# Mutating a minibinder against Methyltransferase-like 26

The starting design is a 64-residue minibinder with three helices, set against Methyltransferase-like 26 from Rhabditida. The target sequence may represent just one domain of that protein.

Target: MLCAPAAERNKQPILEILKQYIDNEPRTMLEIASGSGQHVCHFAPHFPNVLFQPSDMDDSNVKSINLYIDHSKLCNVKQALTIDVRKDISSWNLPNEFQLGHIDYLLSINMIHISSDAAVNALFNSAGSLLSTKHGLLITYGPYAVNGQISPQSNIDFHRSLRSTDPEWGLRDISILKEKAGANGLYMQKVHDMPANNKMIIFGRQSVS

Starting design: MFDRLSFDEFNRKMEKFESDLGELGFDEDSDEYMAPALDLIKDLGKEYGFTKEELKFFIYFWFN

In silico complex, binder last:
């Protein structure tokens, strides 16, 4: 099993925000870029009425997720799928509970800033196709820029180091993400300030002002 | 993916680095570790000859 220290630090703050949005009705959550599996296995016991579908594009992570599920003996978490968000949804092998237009929650943690522009666009386009038009939510977590500015200095330094690794990586501006969401019938409903200068963004189907 | 540097050895190197920063007064609950940790992963990539995919995996993993 793989253990990411960042996931250990952020899993509880993220859980507290999820508790504000996930109700007690039978629901589905698809996670894109689940990493080691630490998040889904931390969340699942707190939401017994949610069926979780973890996924990652990397086979080592998929193996780790499945080891976490088996160790935790969780009954509301499906075995991980190998998903590259840039590929057609038809290739994702989504199970019957996770068909187009019928997914309740789409979650991506710490993916956007370590992604190409194509992958970020694909995440939002996929959310538009997958999420229930009635109550679907796209939920993202990570560091972001706001109104063309990155703050504080630690986020600036991280952004610069990301860009020196890949020129398409970096902290994305929430205004740009709001625009991509809007093009897919999703509206930025809330931006939660999180520890370590991160944010959790909730995009839903109903427009707010 | 782990031929050049095992995952357990990678974790030990990164955990020691964060512990060393903590001893210098860095707050482990802050994001002050993020850029230095990323720089360390890049340095490990040069030292061990990581492919681009290997480098991306370790960065993506560590910051999840």
């Amino acid at each position: 099993m793989l253990c990411a220290p960042a996931a250990e630090r952020n899993k509880q703050p993220i859980l507290e925000i999820l508790k504000q949005y996930i109700d007690n009705e039978p629901r589905t959550m698809l996670e894109i870029a689940s990493g080691s599996g630490q998040h889904v296995c931390h969340f699942a016991p707190h939401f017994p009425n949610v069926l979780f579908q973890p996924s990652d594009m990397d086979d080592s992570n998929v193996k780790s997720i499945n080891l976490y599920i088996d160790h935790s003996k969780l009954c509301n978490v499906k075995q991980a799928l190998t998903i590259d968000v840039r590929k057609d949804i038809s290739s994702w092998n989504l199970p019957n509970e996770f068909q187009l237009g019928h997914i309740d929650y789409l979650l991506s943690i710490n993916m956007i800033h370590i992604s190409s522009d194509a992958a970020v666009n694909a995440l939002f386009n996929s959310a538009g196709s997958l999420l229930s038009t009635k109550h679907g939510l796209l939920i993202t977590y990570g560091p972001y820029a706001v109104n063309g500015q990155i703050s504080p200095q630690s986020n600036i330094d991280f952004h610069r180091s990301l860009r020196s690794t890949d020129p398409e990586w970096g902290l994305r501006d929430i205004s740009i993400l709001k625009e991509k969401a809007g093009a897919n019938g999703l509206y930025m409903q809330k931006v939660h300030d999180m520890p370590a200068n991160n944010k959790m963004i909730i995009f839903g189907r109903q427009s707010v002002s | 993916m782990f031929d050049r540097l095992s995952f357990d050895e990678f974790n030990r190197k990164m955990e020691k680095f964060e512990s060393d920063l903590g001893e210098l007064g860095f707050d482990e609950d802050s994001d002050e570790y993020m850029a230095p940790a990323l720089d360390l992963i890049k340095d490990l990539g040069k030292e061990y000859g990581f492919t681009k995919e290997e480098l991306k995996f370790f960065i993506y993993f560590w910051f999840n």

All structures here are predicted, and every change in binding is computed from them rather than measured.

On the binder's first helix, F7 rests against target L2 and E18 forms a salt bridge with target R9. The second helix lays M34, A35 and L38 along a target helix bearing D157, F158, S161 and L162, while binder D39 and K42 add hydrogen bonds. The third helix presents the aromatic residues F57, Y60, F61, W62 and F63, and the chain ends with N64 beside target N10 and N110.

Each mutant is made from the incumbent, the best design so far, and compared with it. A mutation is carried forward only if its mutant becomes the new incumbent.

## N64W

Replacing the binder's terminal asparagine with tryptophan is expected to give a much weaker binder. N64 hydrogen-bonds through its backbone to target N10 and N110, and through its side chain to the backbone of target I109. The mutant cannot be placed reliably on the target, so its contacts are unknown. The large indole may simply not fit where the small amide sits.

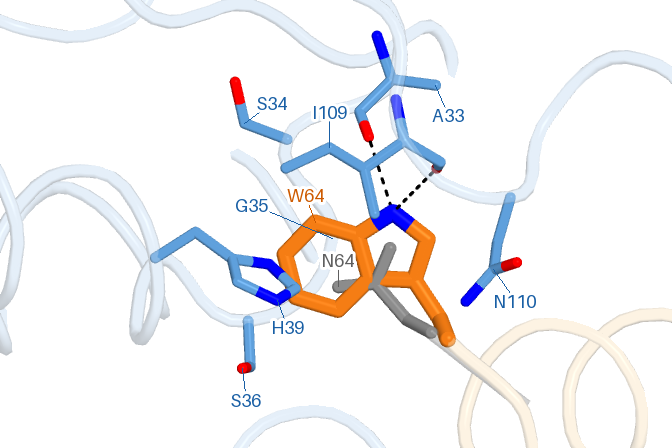
N64W near target A33, H39, I109 and N110, with the old side chain in gray, the new one in orange and target residues in blue. The close-ups each come from a single predicted structure, whose polar contacts are dashed; the description keeps to bonds found in a majority of the models.

## N64L

With leucine at the same position, the mutant is expected to be a weaker binder. L64 lies against target A33, G35 and N110, but the hydrogen bonds of N64 are gone. Together with the tryptophan result, this suggests that hydrophobic bulk is a poor exchange for polar bonding here.

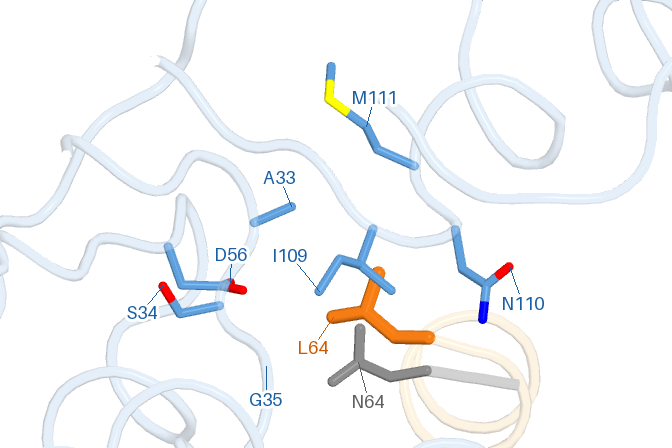
N64L among target A33, G35, I109 and N110.

## Y60R

Y60R, in the third helix, is expected to bind about as well as the incumbent, which stays. The tyrosine contacts target A33 and D56 and hydrogen-bonds to D56. Arginine instead forms a salt bridge with D56, bonds to the backbone of target A33 and N110, and reaches target I114. Elsewhere, binder K52 gains contact with target W169 as binder I59 loses it, among other shifts. A hydroxyl and a positive charge both suit an aspartate, and the gains and losses appear to balance.

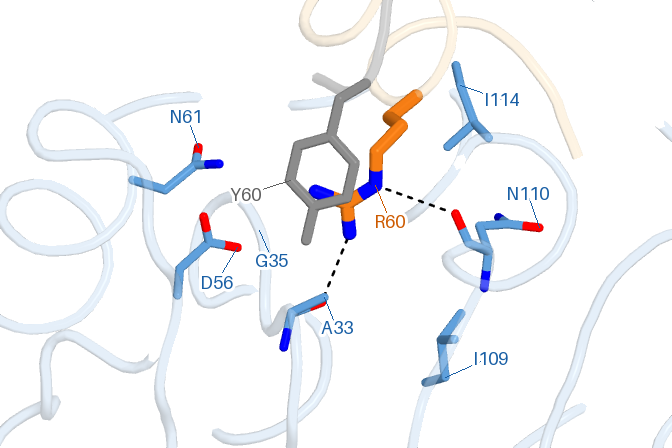
Y60R with target A33, D56, N110 and I114.

## L55M

Changing L55 in the third helix to methionine is expected to make a weaker binder. The leucine only grazes target T165, and methionine finds no lasting partner, so the contacts do not explain the decline. One possibility is that leucine better supports the binder's own fold.

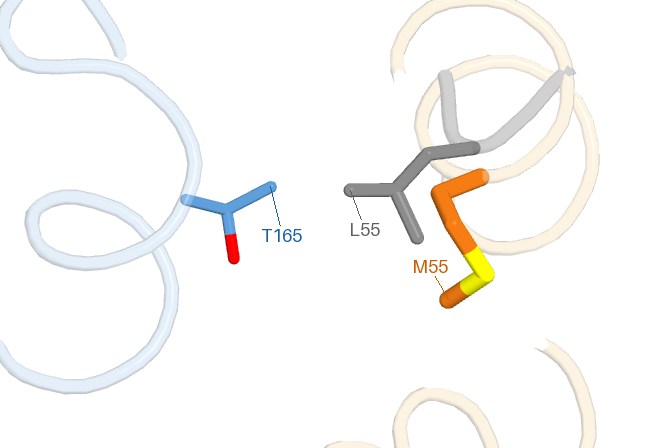
L55M beside target T165.

## F57K

The third-helix mutant F57K is expected to be neither a stronger nor a weaker binder, and it is not kept. Phenylalanine leans on target D58 and N61, whereas lysine just brushes D58. Meanwhile, binder F61 picks up target S36 and binder N64 bonds to the backbone of target A33. The ring seems dispensable, at least when its replacement carries a charge compatible with D58.

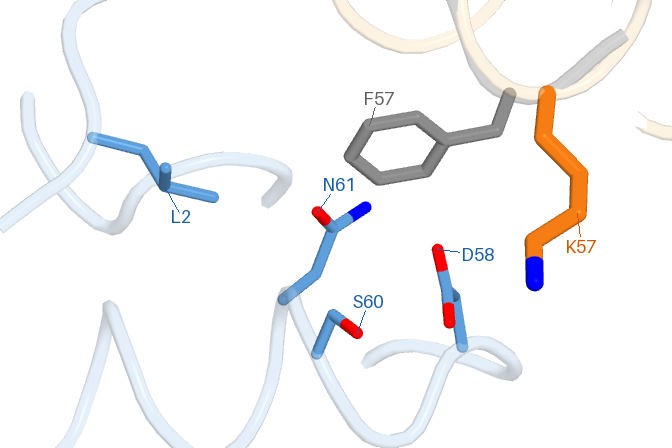
F57K near target D58, S60 and N61.

## I59R

A much weaker binder is expected when arginine replaces I59 in the third helix. Isoleucine sits against target W169, a natural pairing of hydrocarbon with aromatic ring. No trustworthy bound arrangement emerges for the mutant. A plausible cause is the cost of putting a long, charged side chain into a hydrophobic spot.

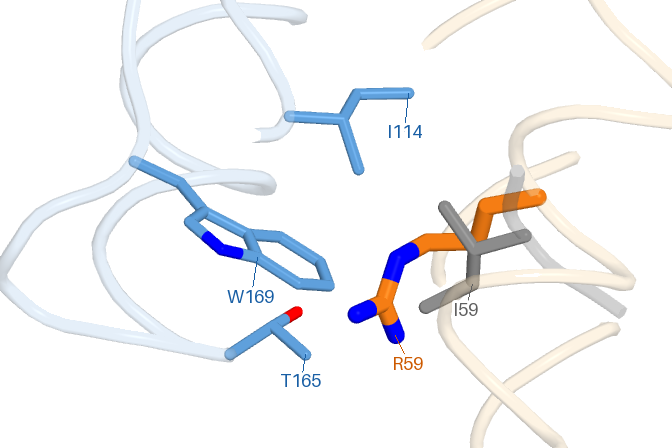
I59R laid onto the earlier design's pose, with target I114, T165 and W169.

## D31P

Proline in place of D31, in the loop before the second helix, is expected to give a stronger binder. The aspartate hydrogen-bonds to target S154 and N197 and contacts A196, while proline only skims target S154 and D157. Direct contacts therefore do not account for the gain. Proline restricts the backbone and may hold the loop in a useful shape, and it also removes a negative charge near target D157. The D31P mutant becomes the incumbent.

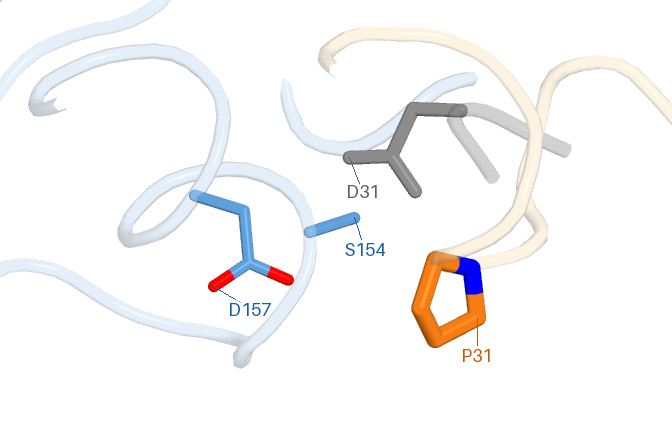
D31P near target S154 and D157, with the old binder laid onto the new pose.

## F61L

F61L, in the third helix, is expected to be a weaker binder than the new incumbent. The phenyl ring spans target L2, C3 and A4, but leucine reaches only L2. Binder F57 also loses its packing against target N61, as does binder Y60 against target D56. Hydrophobic character alone apparently cannot replace the ring's broad face.

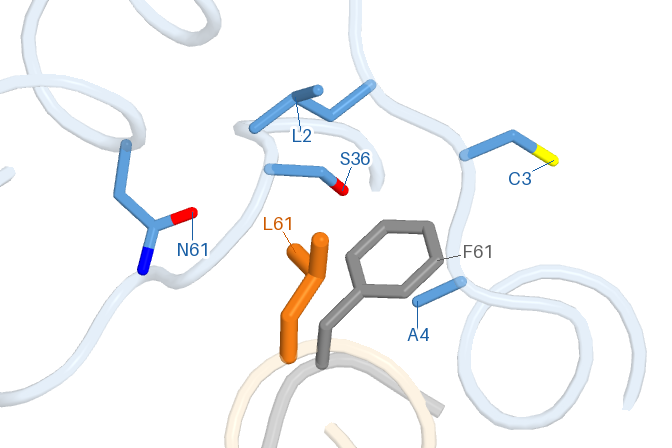
F61L with target L2, C3 and A4.

## F61R

Putting arginine at position 61 is expected to produce a much weaker binder. Of the ring's partners, again only target L2 remains. Binder F57 parts from target S60 and N61, and binder N64 loses its backbone bond to target N10. New contacts at binder P31 and K42 evidently do not compensate. Charge beside this largely nonpolar patch may add to the cost of losing the ring.

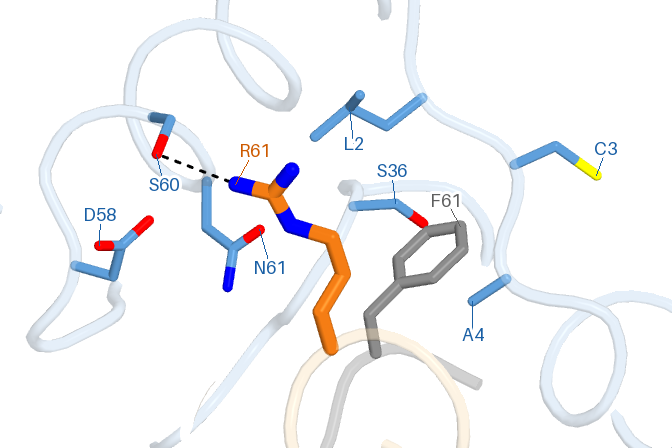
F61R among target L2, C3, A4, S60 and N61.

## P31N

Exchanging the loop's P31 for asparagine is expected to yield a weaker binder, so proline stays. Where proline has only glancing contact, N31 rests on target A196 and bonds to its backbone. Binder K42 also trades a hydrogen bond with target S161 for one with T165. Both aspartate and asparagine bond to the target from here, yet both trail proline. Since asparagine is neutral, loop shape looks a likelier explanation than charge alone.

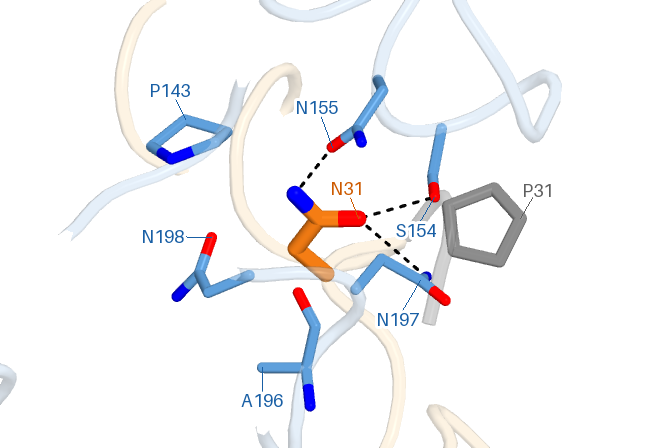
P31N near target S154, A196 and N197, with the old binder laid onto the new pose.

## F61V

The mutant with valine at position 61 is expected to be a weaker binder. Its short side chain gives up the ring's packing across target L2, C3 and A4 and scarcely reaches target A4 and N61. Although some contacts appear elsewhere, the salt bridge from binder E18 to target R9 is lost. Like leucine and arginine, valine seems unable to cover the surface that phenylalanine does.

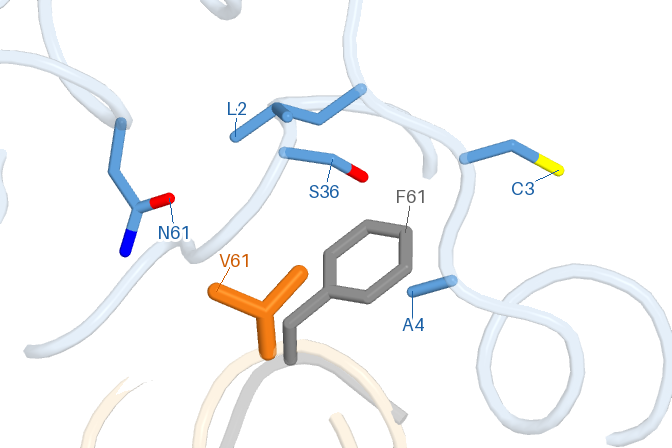
F61V with target L2, C3, A4 and N61.

## F57D

Aspartate in place of F57 is expected to make a weaker binder. In the incumbent, the ring lies against target D58, S60 and N61. The mutation brings a negative charge close to that of D58. Because lysine at this position was tolerated in the starting design, repulsion is a more convincing cause than loss of the ring.

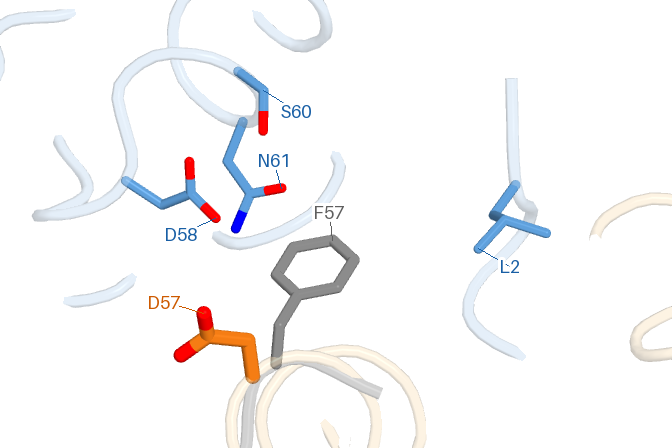
F57D beside target D58, S60 and N61.

## K42Y

K42Y, in the second helix, is expected to be a much weaker binder. Lysine hydrogen-bonds to target S161 and S164, whereas tyrosine makes no consistent contact. Farther away, binder Y60 loses its hold on target D56. A flexible chain tipped with an amine can probably reach these serines in a way that a rigid ring cannot.

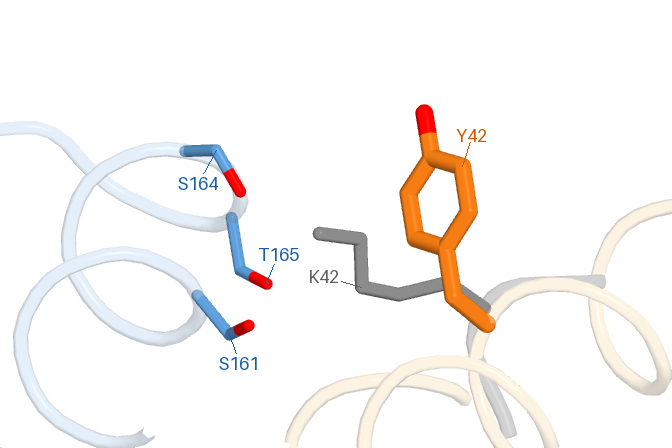
K42Y with target S161, S164 and T165.

## E28Q

Converting the loop residue E28 to glutamine is expected to leave binding essentially unchanged, and the incumbent stands. Glutamate lies against target R9, while glutamine has no stable partner. Binder Y33 loses its hydrogen bond to R9, but binder D29 gains a salt bridge with that arginine. A neighboring acid may thus cover for the one removed.

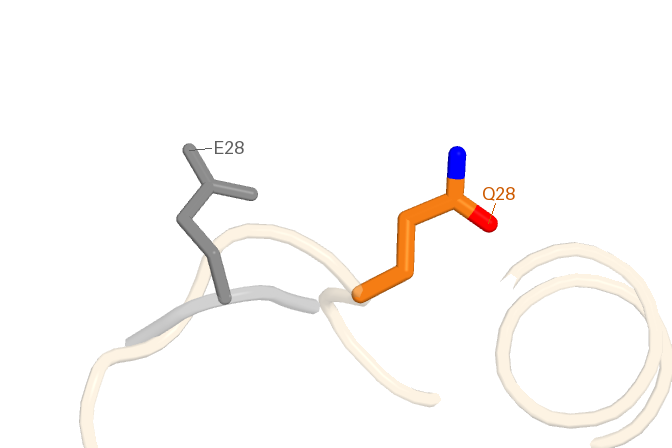
E28Q with the old binder laid onto the new pose and no target residue close enough to be drawn.

## A35D

With aspartate replacing A35 in the second helix, the design is expected to be a much weaker binder. Alanine's methyl group sits directly against target D157. The mutant's placement is too uncertain to read contacts from, but a larger, negative side chain would plausibly both crowd and repel D157.

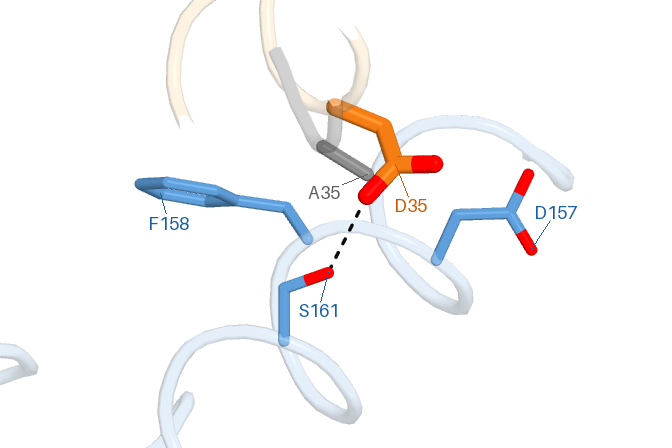
A35D near target D157, F158 and S161.

## N11Y

Tyrosine in place of N11, in the first helix, is expected to make a stronger binder. Asparagine hardly reaches target C3, whereas tyrosine hydrogen-bonds to the C3 backbone and rests against target P5. Aromatic rings pack well against proline, and the added length probably lets the hydroxyl bridge the gap. Other contacts shift too: binder D29 gains bonds to target N197, for example, and binder N64 loses its bond to target I109. This mutant, N11Y+D31P, becomes the incumbent.

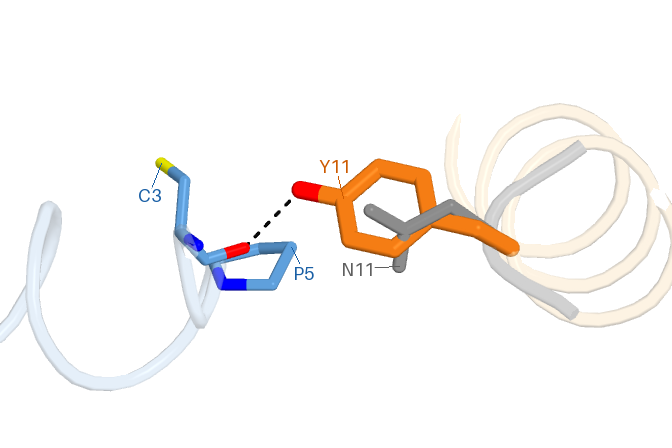
N11Y beside target C3 and P5.

## M34K

The second-helix mutant M34K is expected to be a comparable binder to the incumbent and is not carried forward. Lysine preserves methionine's contact with target F158, presumably through its hydrocarbon stem, and adds hydrogen bonds to target N198 and the A196 backbone. Further contacts appear elsewhere, while binder K42 loses a bond to target S161. The new polar bonds may only repay the cost of drawing lysine out of water.

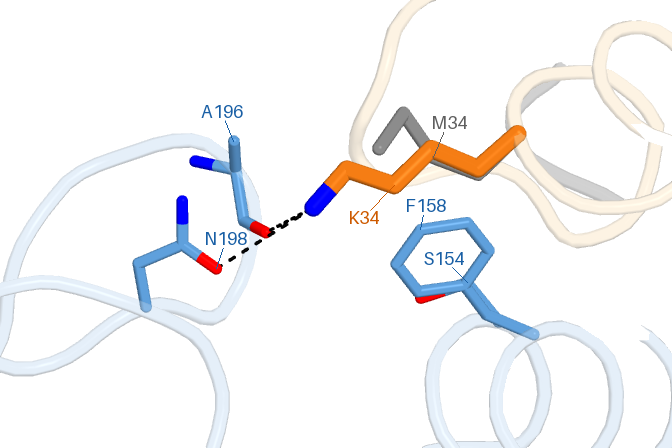
M34K with target S154, F158, A196 and N198.

## N11Y+D31P

The best design overall carries N11Y+D31P. It is expected to be a much stronger binder than the starting design, and its interface is predicted with confidence.

Final design: MFDRLSFDEFYRKMEKFESDLGELGFDEDSPEYMAPALDLIKDLGKEYGFTKEELKFFIYFWFN

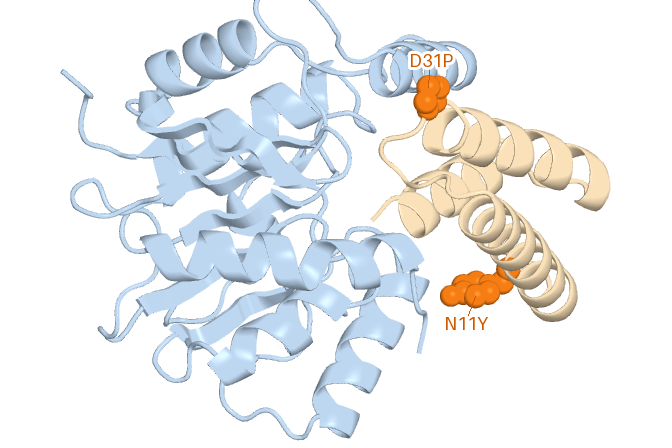
The whole final complex, with the target in pale blue, the binder in pale orange and the side chains of N11Y+D31P as orange spheres.

## What this target wants from a binder

The predictions favor aromatic side chains against the target's N-terminal stretch: phenylalanine at binder position 61 to cover target L2, C3 and A4, and tyrosine at 11 to reach C3 and P5. Along the target helix from D157 to T165, they favor a small alanine at binder position 35 and a flexible, hydrogen-bonding lysine at 42. They also prefer hydrophobic I59 against target W169 and compact, polar N64 beside target N110. Binder P31 and L55 are preferred despite minimal contact, perhaps because they shape the binder itself.

There is more latitude at binder positions 28, 34, 57 and 60, where glutamine, lysine, lysine and arginine, respectively, each leave predicted binding about level. The predictions disfavor acidic side chains facing target D58 or D157, arginine at binder position 59 or 61, smaller aliphatic residues at 61, tyrosine at 42 and hydrophobic bulk at 64.